Nanobody variants against acylphosphatase

The target is acylphosphatase, or possibly one domain of it: MARTVRVHLIIHGLVQGVWYRKHAAEEARRSGLAGYVRNLPDGSVEAEAEGEPDAVDRFVQWCGKGPPLARVQQVQVSPRPVIGQAGFAVVR

The starting nanobody, numbered sequentially rather than by an antibody scheme: QLQLVESGGGLVQAGGSLRLSCTASGSTDYSGWFRQGPGKEREFVAYIDGLTGLIYYADSVKGRFTISRDNAKNTLYLQMNSLKSEDTAVYYCAAAREDDDGKPVWGKGTRVTVSS

This is the structural model for those sequences.
């Protein structure tokens, strides 16, 4: 029986203008995750990811590294209720 | 398409100064400088988030380098003071627009050599 979890992430550092959102969406989709990623006005990146627990954990670990040009300083992770989202979107 | 042209590189003695310029073909939301030394990976130097006003520097250049912009001229600057031999590198301008998902565009680079 498949288990599904959802997490909310705030990613701080040099994370905007380095193609973070594109790479995050690619990573999430490759792992079969649903959710979204967007830039926040304070310079951080926000994401939510929903799917199998191991895939969500790998995505959280990837977010701490980011794409090659990013300099991730902190990732804040909080649980969220599962909402049954389909697909992973880059949100404006 | 956004294009970037760097200038201002050259040969300078240790302790000296140089100012690099990067002229963009249009407005940018994010911009910064990266460098690649001989046999090294490209590394971050300085960055401006033009939407928030936040400025970031690599630890190795803090207090010596200053990044700034002239938006009327679409030009990004890097003032490099107290130069050291380890600052020898090709310096690249990078810039991105928010409406292009922050995809970076790169200049061709300008070479800086710091002699002892």
């Amino acid at each position: 029986m498949a288990r599904t979890v959802r997490v909310h992430l705030i990613i701080h550092g040099l994370v905007q203008g380095v193609w973070y959102r594109k790479h995050a969406a690619e990573e999430a989709r490759r792992s079969g995750l649903a959710g979204y990623v967007r830039n926040l006005p304070d310079g951080s990146v926000e994401a939510e990811a929903e799917g199998e627990p191991d895939a969500v954990d790998r995505f959280v670990q990837w977010c701490g590294k980011g794409p090659p040009l990013a300099r991730v300083q902190q990732v804040q992770v909080s649980p969220r209720p599962v909402i049954g989202q389909a697909g992973f979107a880059v949100v404006r | 398409q956004l294009q970037l042209v760097e200038s201002g590189g050259g040969l300078v003695q240790a302790g000296g100064s140089l100012r690099l310029s990067c002229t963009a073909s249009g407005s940018t939301d994010y911009s910064g400088w990266f460098r690649q030394g001989p046999g090294k990976e490209r590394e971050f130097v300085a960055y401006i988030d033009g939407l928030t006003g936040l400025i970031y520097y690599a630890d190795s250049v803090k207090g010596r380098f200053t990044i700034s912009r002239d938006n009327a001229k679409n030009t990004l600057y890097l003032q490099m003071n107290s130069l050291k031999s380890e600052d020898t590198a090709v310096y690249y301008c990078a810039a991105a627009r928010e409406d292009d998902d922050g995809k970076p565009v790169w200049g061709k680079g300008t070479r800086v050599t710091v002699s002892s």

Nothing here has been measured; all structures and effects on binding are computed predictions.

Step 1 is D49→N, and with it predicted binding improves. The binder's D49 only grazes target Q16 and G43, whereas N49 hydrogen-bonds to Q16. An amide can donate a hydrogen bond where a carboxylate cannot, which may suit this target loop. Elsewhere, binder Y30 gives up its own bond to Q16, and binder P104 gains contact with target V18. This variant becomes the working design.

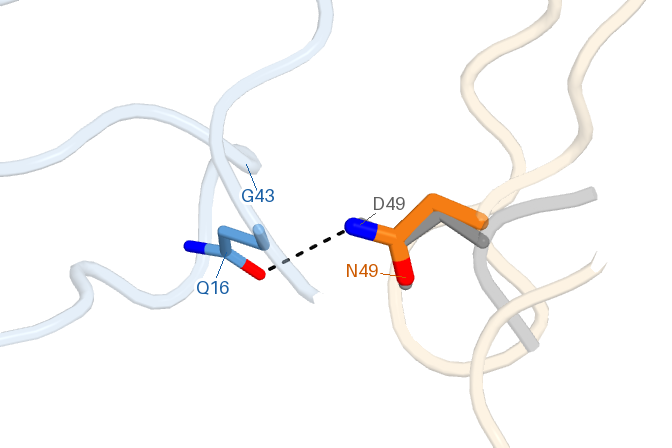
D49→N beside target Q16 and G43, with the old side chain gray, the new one orange and target residues blue. Dashes in these pictures mark polar contacts in a single prediction; some don't hold up in repeat predictions, and the text doesn't count them.

In step 2, the A96→L/D99→Y variant, predicted recognition of the target is far poorer than in the working design. Binder A96 rests against target G17, while binder D99 scarcely reaches target R92. The variant has no reliable modelled placement. A larger residue at 96 may crowd the target backbone, but the two substitutions cannot be judged separately, and neither is kept.

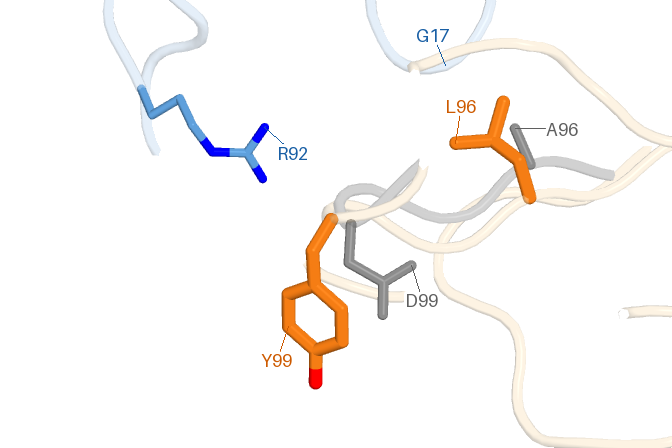
A96→L/D99→Y with target G17 and R92.

Step 3, Y30→F/N49→Q, is a large predicted loss for binding. Binder Y30 lies against target Q16 and G17 and hydrogen-bonds to target N39, and binder N49 bonds to Q16. Phenylalanine removes a hydroxyl, and glutamine moves an amide farther out. Either could upset these bonds, but the variant's position is too uncertain to tell. Both are dropped.

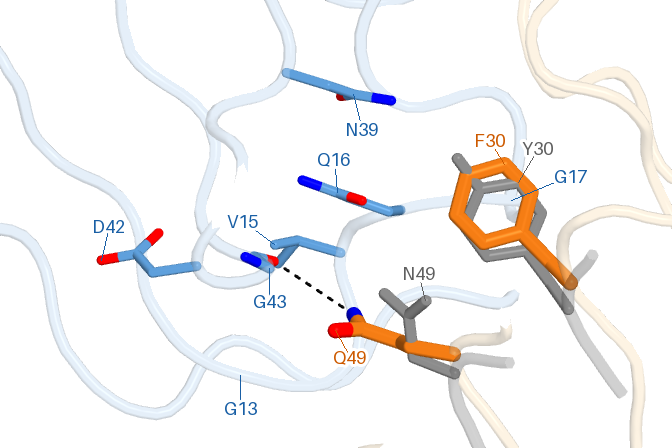
Y30→F/N49→Q among target residues including Q16, G17 and N39.

In step 4, E98→W renders the binder less sticky toward the target in the model. Binder E98 forms a salt bridge with R21 on a target helix, a hydrogen bond to N39 on a target strand, and a backbone hydrogen bond to target R92. Tryptophan merely leans against N39. Although binder Y30 regains its bond to target Q16, that apparently does not repay the lost polar contacts, and E98 stays.

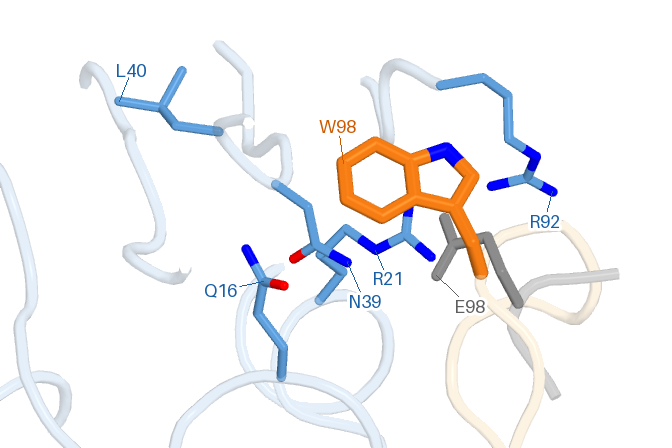
E98→W near target R21, N39 and R92.

Step 5, N49→H, seems to leave predicted affinity intact. Histidine keeps the hydrogen bond to target Q16 and also presses against that residue. Binder Y30 bonds to Q16 again, and binder D101 gains a salt bridge with target R92. These additions bring no net benefit, so either side chain appears adequate as a partner for Q16. The working design keeps N49.

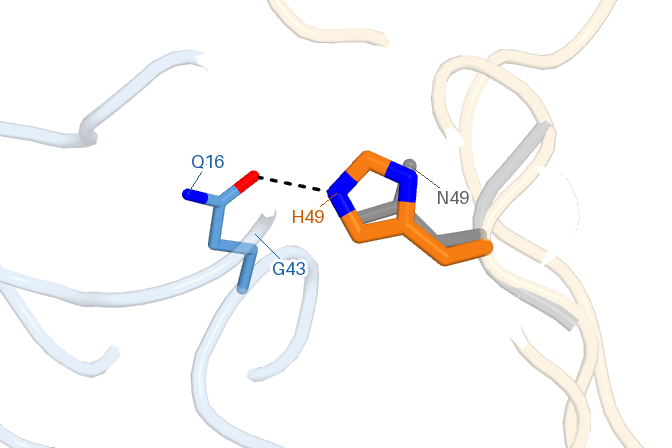
N49→H beside target Q16 and G43.

Binding after step 6, E98→S, is predicted to be reduced. Serine is short and uncharged, and only brushes target R21 and R92. The salt bridge and hydrogen bonds of E98 are gone, as is the contact between binder P104 and target V18. With both a small and a bulky replacement faring worse, glutamate's charge and reach probably matter, and it is retained.

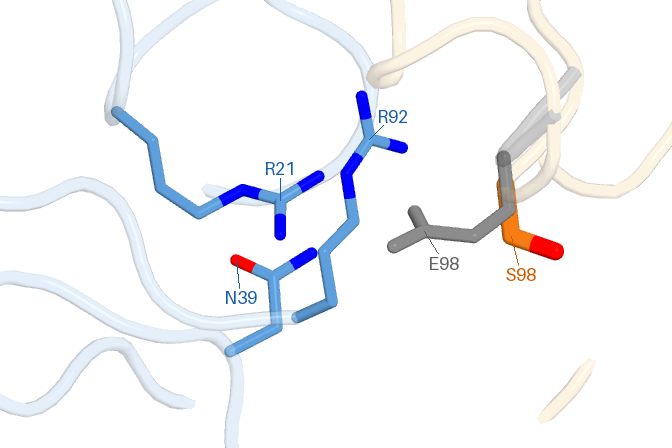
E98→S with target R21, N39 and R92.

With Y56→R in step 7, modelled binding weakens. Binder Y56 covers target G13, L14 and Q73, and arginine exchanges that packing for a hydrogen bond to Q73. Binder E98 also loses its bond to target N39, and binder P104 its contact with target V18. This patch seems to prefer an aromatic face to a flexible, charged chain. The substitution is set aside.

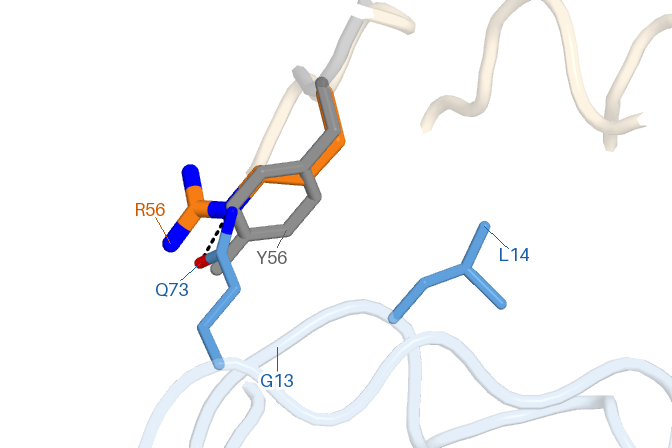
Y56→R with target G13, L14 and Q73.

In the D101→G variant of step 8, computed recognition is poorer than in the working design. Binder D101 hydrogen-bonds to target W19, while glycine hardly meets target W19 and R21. Binder Y56 gains a bond to target Q73, but binder E98 loses its backbone bond to target R92. The cost may come from the missing bonds or from a more flexible binder loop. D101 stays.

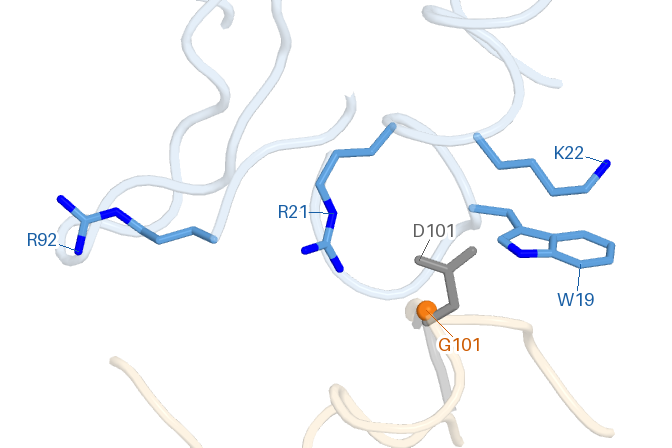
D101→G near target W19, R21, K22 and R92.

Step 9, Y30→N, is a large loss for predicted binding. The tyrosine spans target Q16 and G17 and reaches target N39 with a hydrogen bond, and without it the binder cannot be placed with confidence. This lone substitution shows that position 30 matters in itself. Asparagine is polar but presumably too small to supply the same surface and reach, and it is not kept.

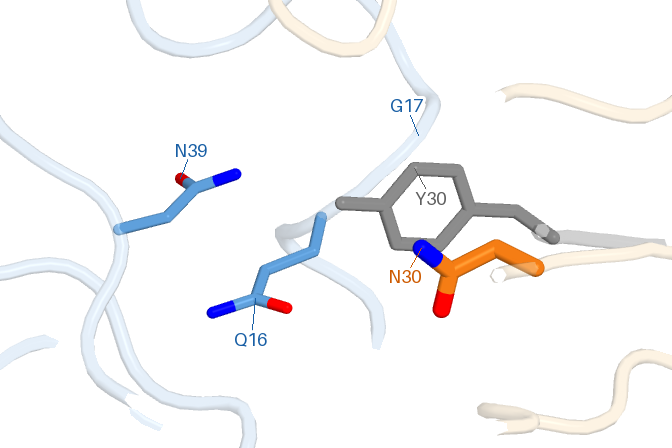
Y30→N with target Q16, G17 and N39.

In step 10, Y30→L/Y47→M is expected to make the binder much less sticky toward the target. Besides removing the ring that meets target Q16, G17 and N39, it replaces binder Y47, which sits against target L14 and bonds to the backbone of Q16. Neither new side chain has a hydroxyl, and no dependable complex emerges. The change at 30 may be enough to explain this, but it is not isolated. Both tyrosines stay.

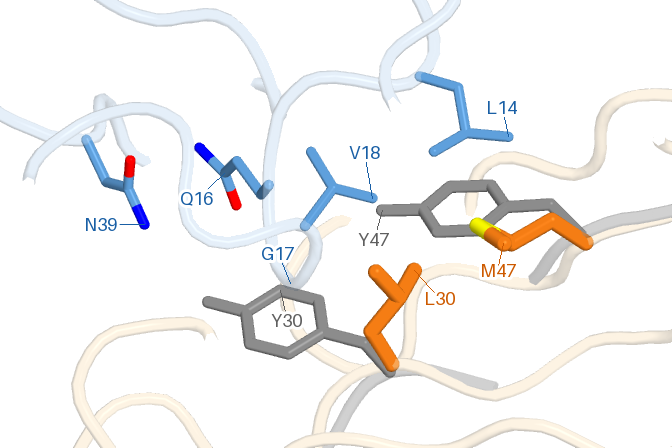
Y30→L/Y47→M laid onto the earlier design's pose, with target L14, Q16, G17 and N39.

Step 11, Y30→L/Y56→N, seems to diminish predicted affinity sharply. The binder loses the ring over target Q16 and G17 and the ring over target G13, L14 and Q73. Its new contacts are too uncertain to read. Loss of aromatic surface along this target loop is a plausible cause, though each substitution's share is unknown. The working design is unchanged.

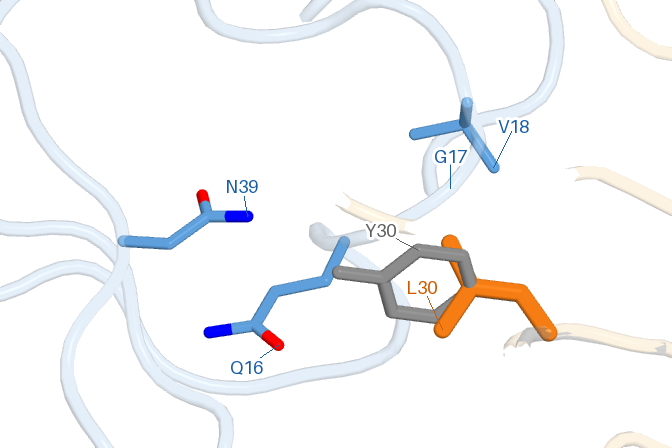
Y30→L laid onto the earlier design's pose, with target Q16, G17, V18 and N39.

After step 12, A96→Y/K103→F, computed binding is greatly reduced. Binder A96 touches target G17 and binder K103 lies along target W19, but the variant has no trustworthy pose. As in step 2, a larger residue at 96 accompanies a large loss, which suggests little room beside G17. Both variants carry another substitution, so this remains an inference. The pair is discarded.

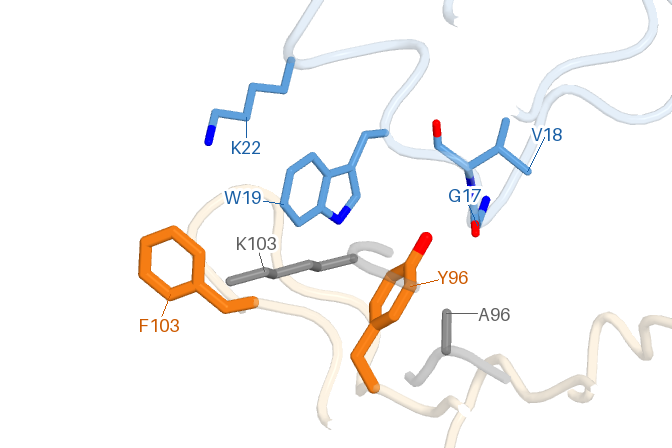
A96→Y/K103→F with target G17, V18, W19 and K22.

With T52→G in step 13, predicted binding weakens. Binder T52 fits against the target loop at D42 and G43, whereas glycine only skims target P41. Binder Y56 gains a hydrogen bond to target Q73 and binder D101 a salt bridge with target R92, yet these apparently do not offset the lost packing or added flexibility. T52 is retained.

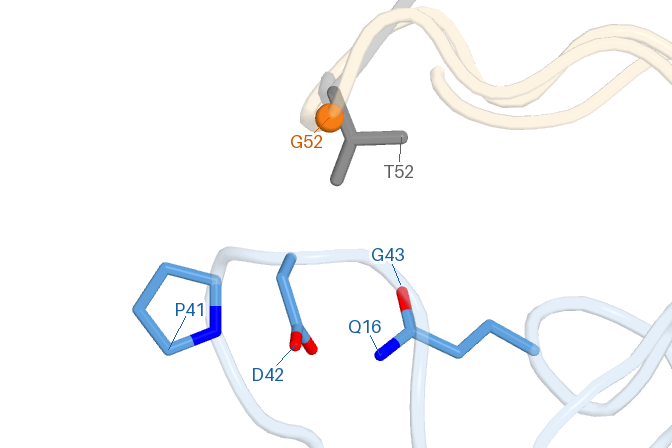
T52→G beside target P41, D42 and G43.

In step 14, the Y47→H/Y56→F variant, predicted recognition is improved over the working design. Binder H47 still meets target L14 but lacks tyrosine's bond to the target Q16 backbone. Binder F56 still covers target G13 and L14 but no longer Q73, and binder E98 loses its backbone bond to target R92. These losses do not explain the gain. Smaller rings may settle more comfortably around L14, though neither substitution can be credited alone. Both join N49 in the working design.

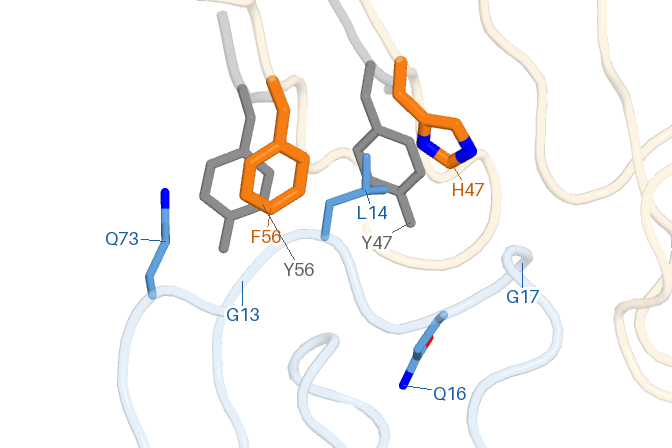
Y47→H/Y56→F with target G13, L14, Q16 and Q73.

Step 15, H47→Y/K103→Y, is a large loss for modelled binding. Binder Y47 keeps contact with target L14 and recovers the bond to the target Q16 backbone, and binder F56 now touches target Q73. Binder Y103 lies against target W19 as lysine does, but neighbouring binder P104 loses its contact with W19. The new ring at 103 may disturb the fit there, although the reversal at 47 could also contribute. Neither is carried forward.

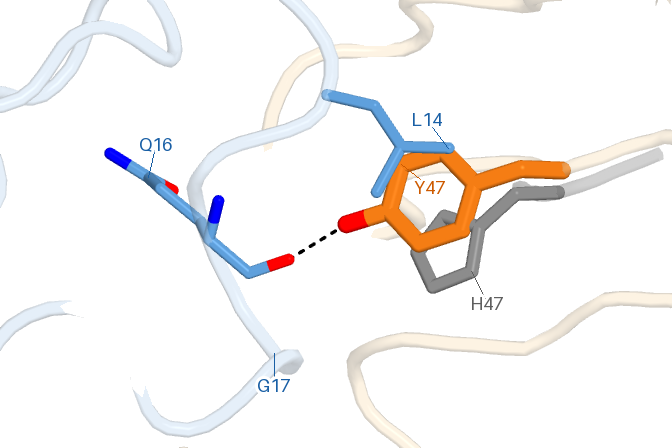
H47→Y with target L14, Q16 and G17.

In step 16, E98→Y/G102→Y leaves the modelled binder far less sticky toward the target. It removes the carboxylate that engages target R21 and N39, and adds a large side chain to binder G102, whose backbone hydrogen-bonds to the backbone of target W19. Glycine may be what permits that close approach. With no credible placement for the variant, the effects cannot be separated, and both substitutions are dropped.

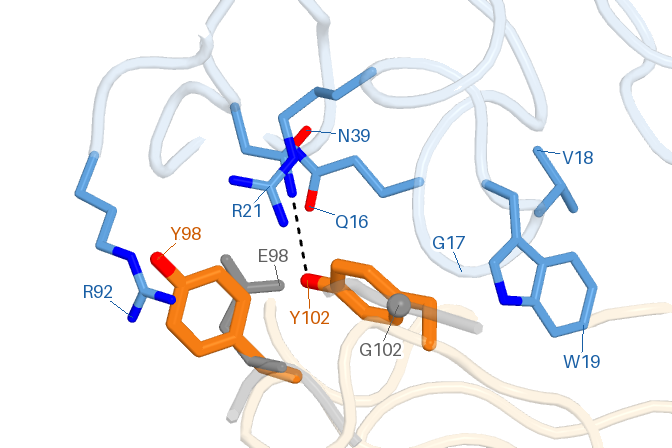
E98→Y/G102→Y among target residues including W19, R21 and N39.

Step 17, E98→L/D101→I, appears to diminish computed affinity greatly. Two acidic binder residues become hydrophobic: E98, the partner of target R21 and N39, and D101, now only loosely touching target W19, R21, K22 and V90. The resulting pose is unreliable, but removing negative charge beside basic target residues is a likely cost. Both acids stay.

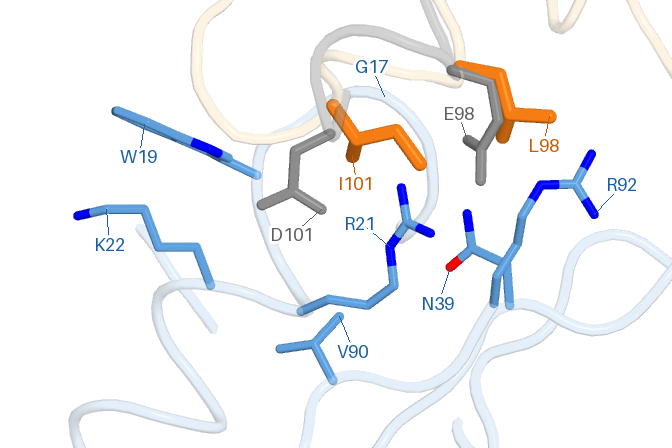
E98→L/D101→I laid onto the earlier design's pose, with target W19, R21, K22 and N39.

Binding after step 18, E98→Y alone, is predicted to be much reduced. Tyrosine makes a backbone hydrogen bond to target R92 but loses the salt bridge with target R21 and the bond to target N39. Binder Y30 also loses its bond to N39, while binder F56 gains contact with target Q73. The ring seems to disrupt the polar network around N39. This substitution could account for the loss in step 16 by itself, leaving the effect of G102→Y unknown. It is not kept.

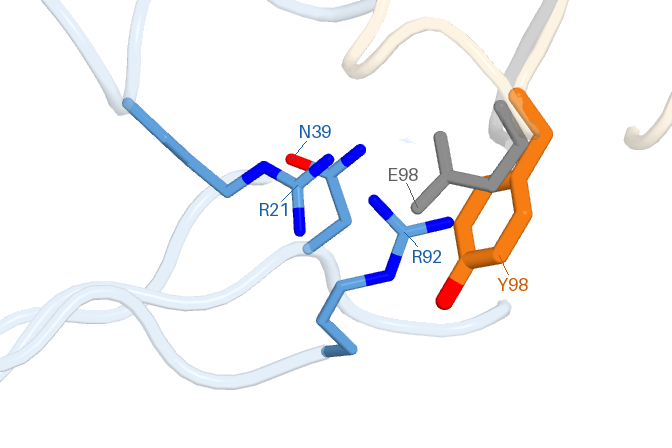
E98→Y with target R21, N39 and R92.

The best of the series is the working design from step 14, which carries Y47→H/D49→N/Y56→F. Its predicted binding is far better than that of the start, and its interface is modelled with moderate confidence.

Its sequence is: QLQLVESGGGLVQAGGSLRLSCTASGSTDYSGWFRQGPGKEREFVAHINGLTGLIFYADSVKGRFTISRDNAKNTLYLQMNSLKSEDTAVYYCAAAREDDDGKPVWGKGTRVTVSS

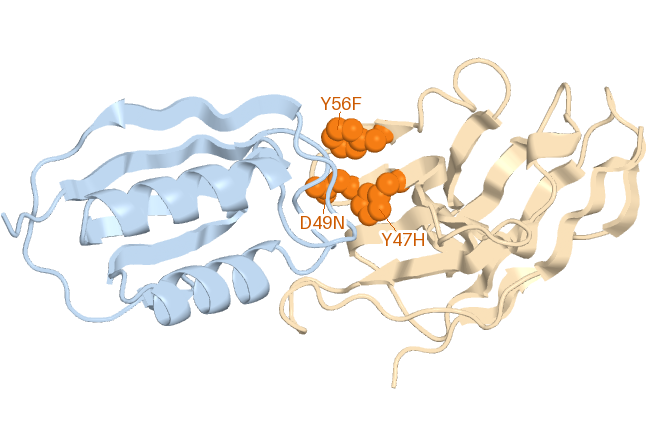
The whole final complex, with the target pale blue, the binder pale orange and the side chains of Y47→H/D49→N/Y56→F as orange spheres.

The predictions favor a binder that covers the target loop from G13 to W19 and makes polar contacts with target R21 and N39. Binder Y30 and E98 have the strongest support: a tyrosine that spans target Q16 and G17 and bonds to N39, and a glutamate that reaches both R21 and N39. Every variant replacing either fares worse. Binder position 49 favors a hydrogen-bond donor for target Q16, with asparagine and histidine about equal. Position 52 favors threonine over glycine against target G43, and position 56 an aromatic ring over target G13 and L14, best here as F56 paired with H47.

The modelled interface also rests on binder F34, P104 and W106 around target L69, and on binder F44 against target L14 and R71, though none of these is varied. The predictions argue against glycine at binder 52 or 101, arginine at 56, and loss of the acid at 98. On the weaker evidence of paired substitutions, they also favor keeping binder A96 small beside target G17 and avoiding aromatic replacements for binder K103 beside target W19. Added contacts alone are a poor guide, since several variants gain hydrogen bonds or salt bridges without any predicted benefit.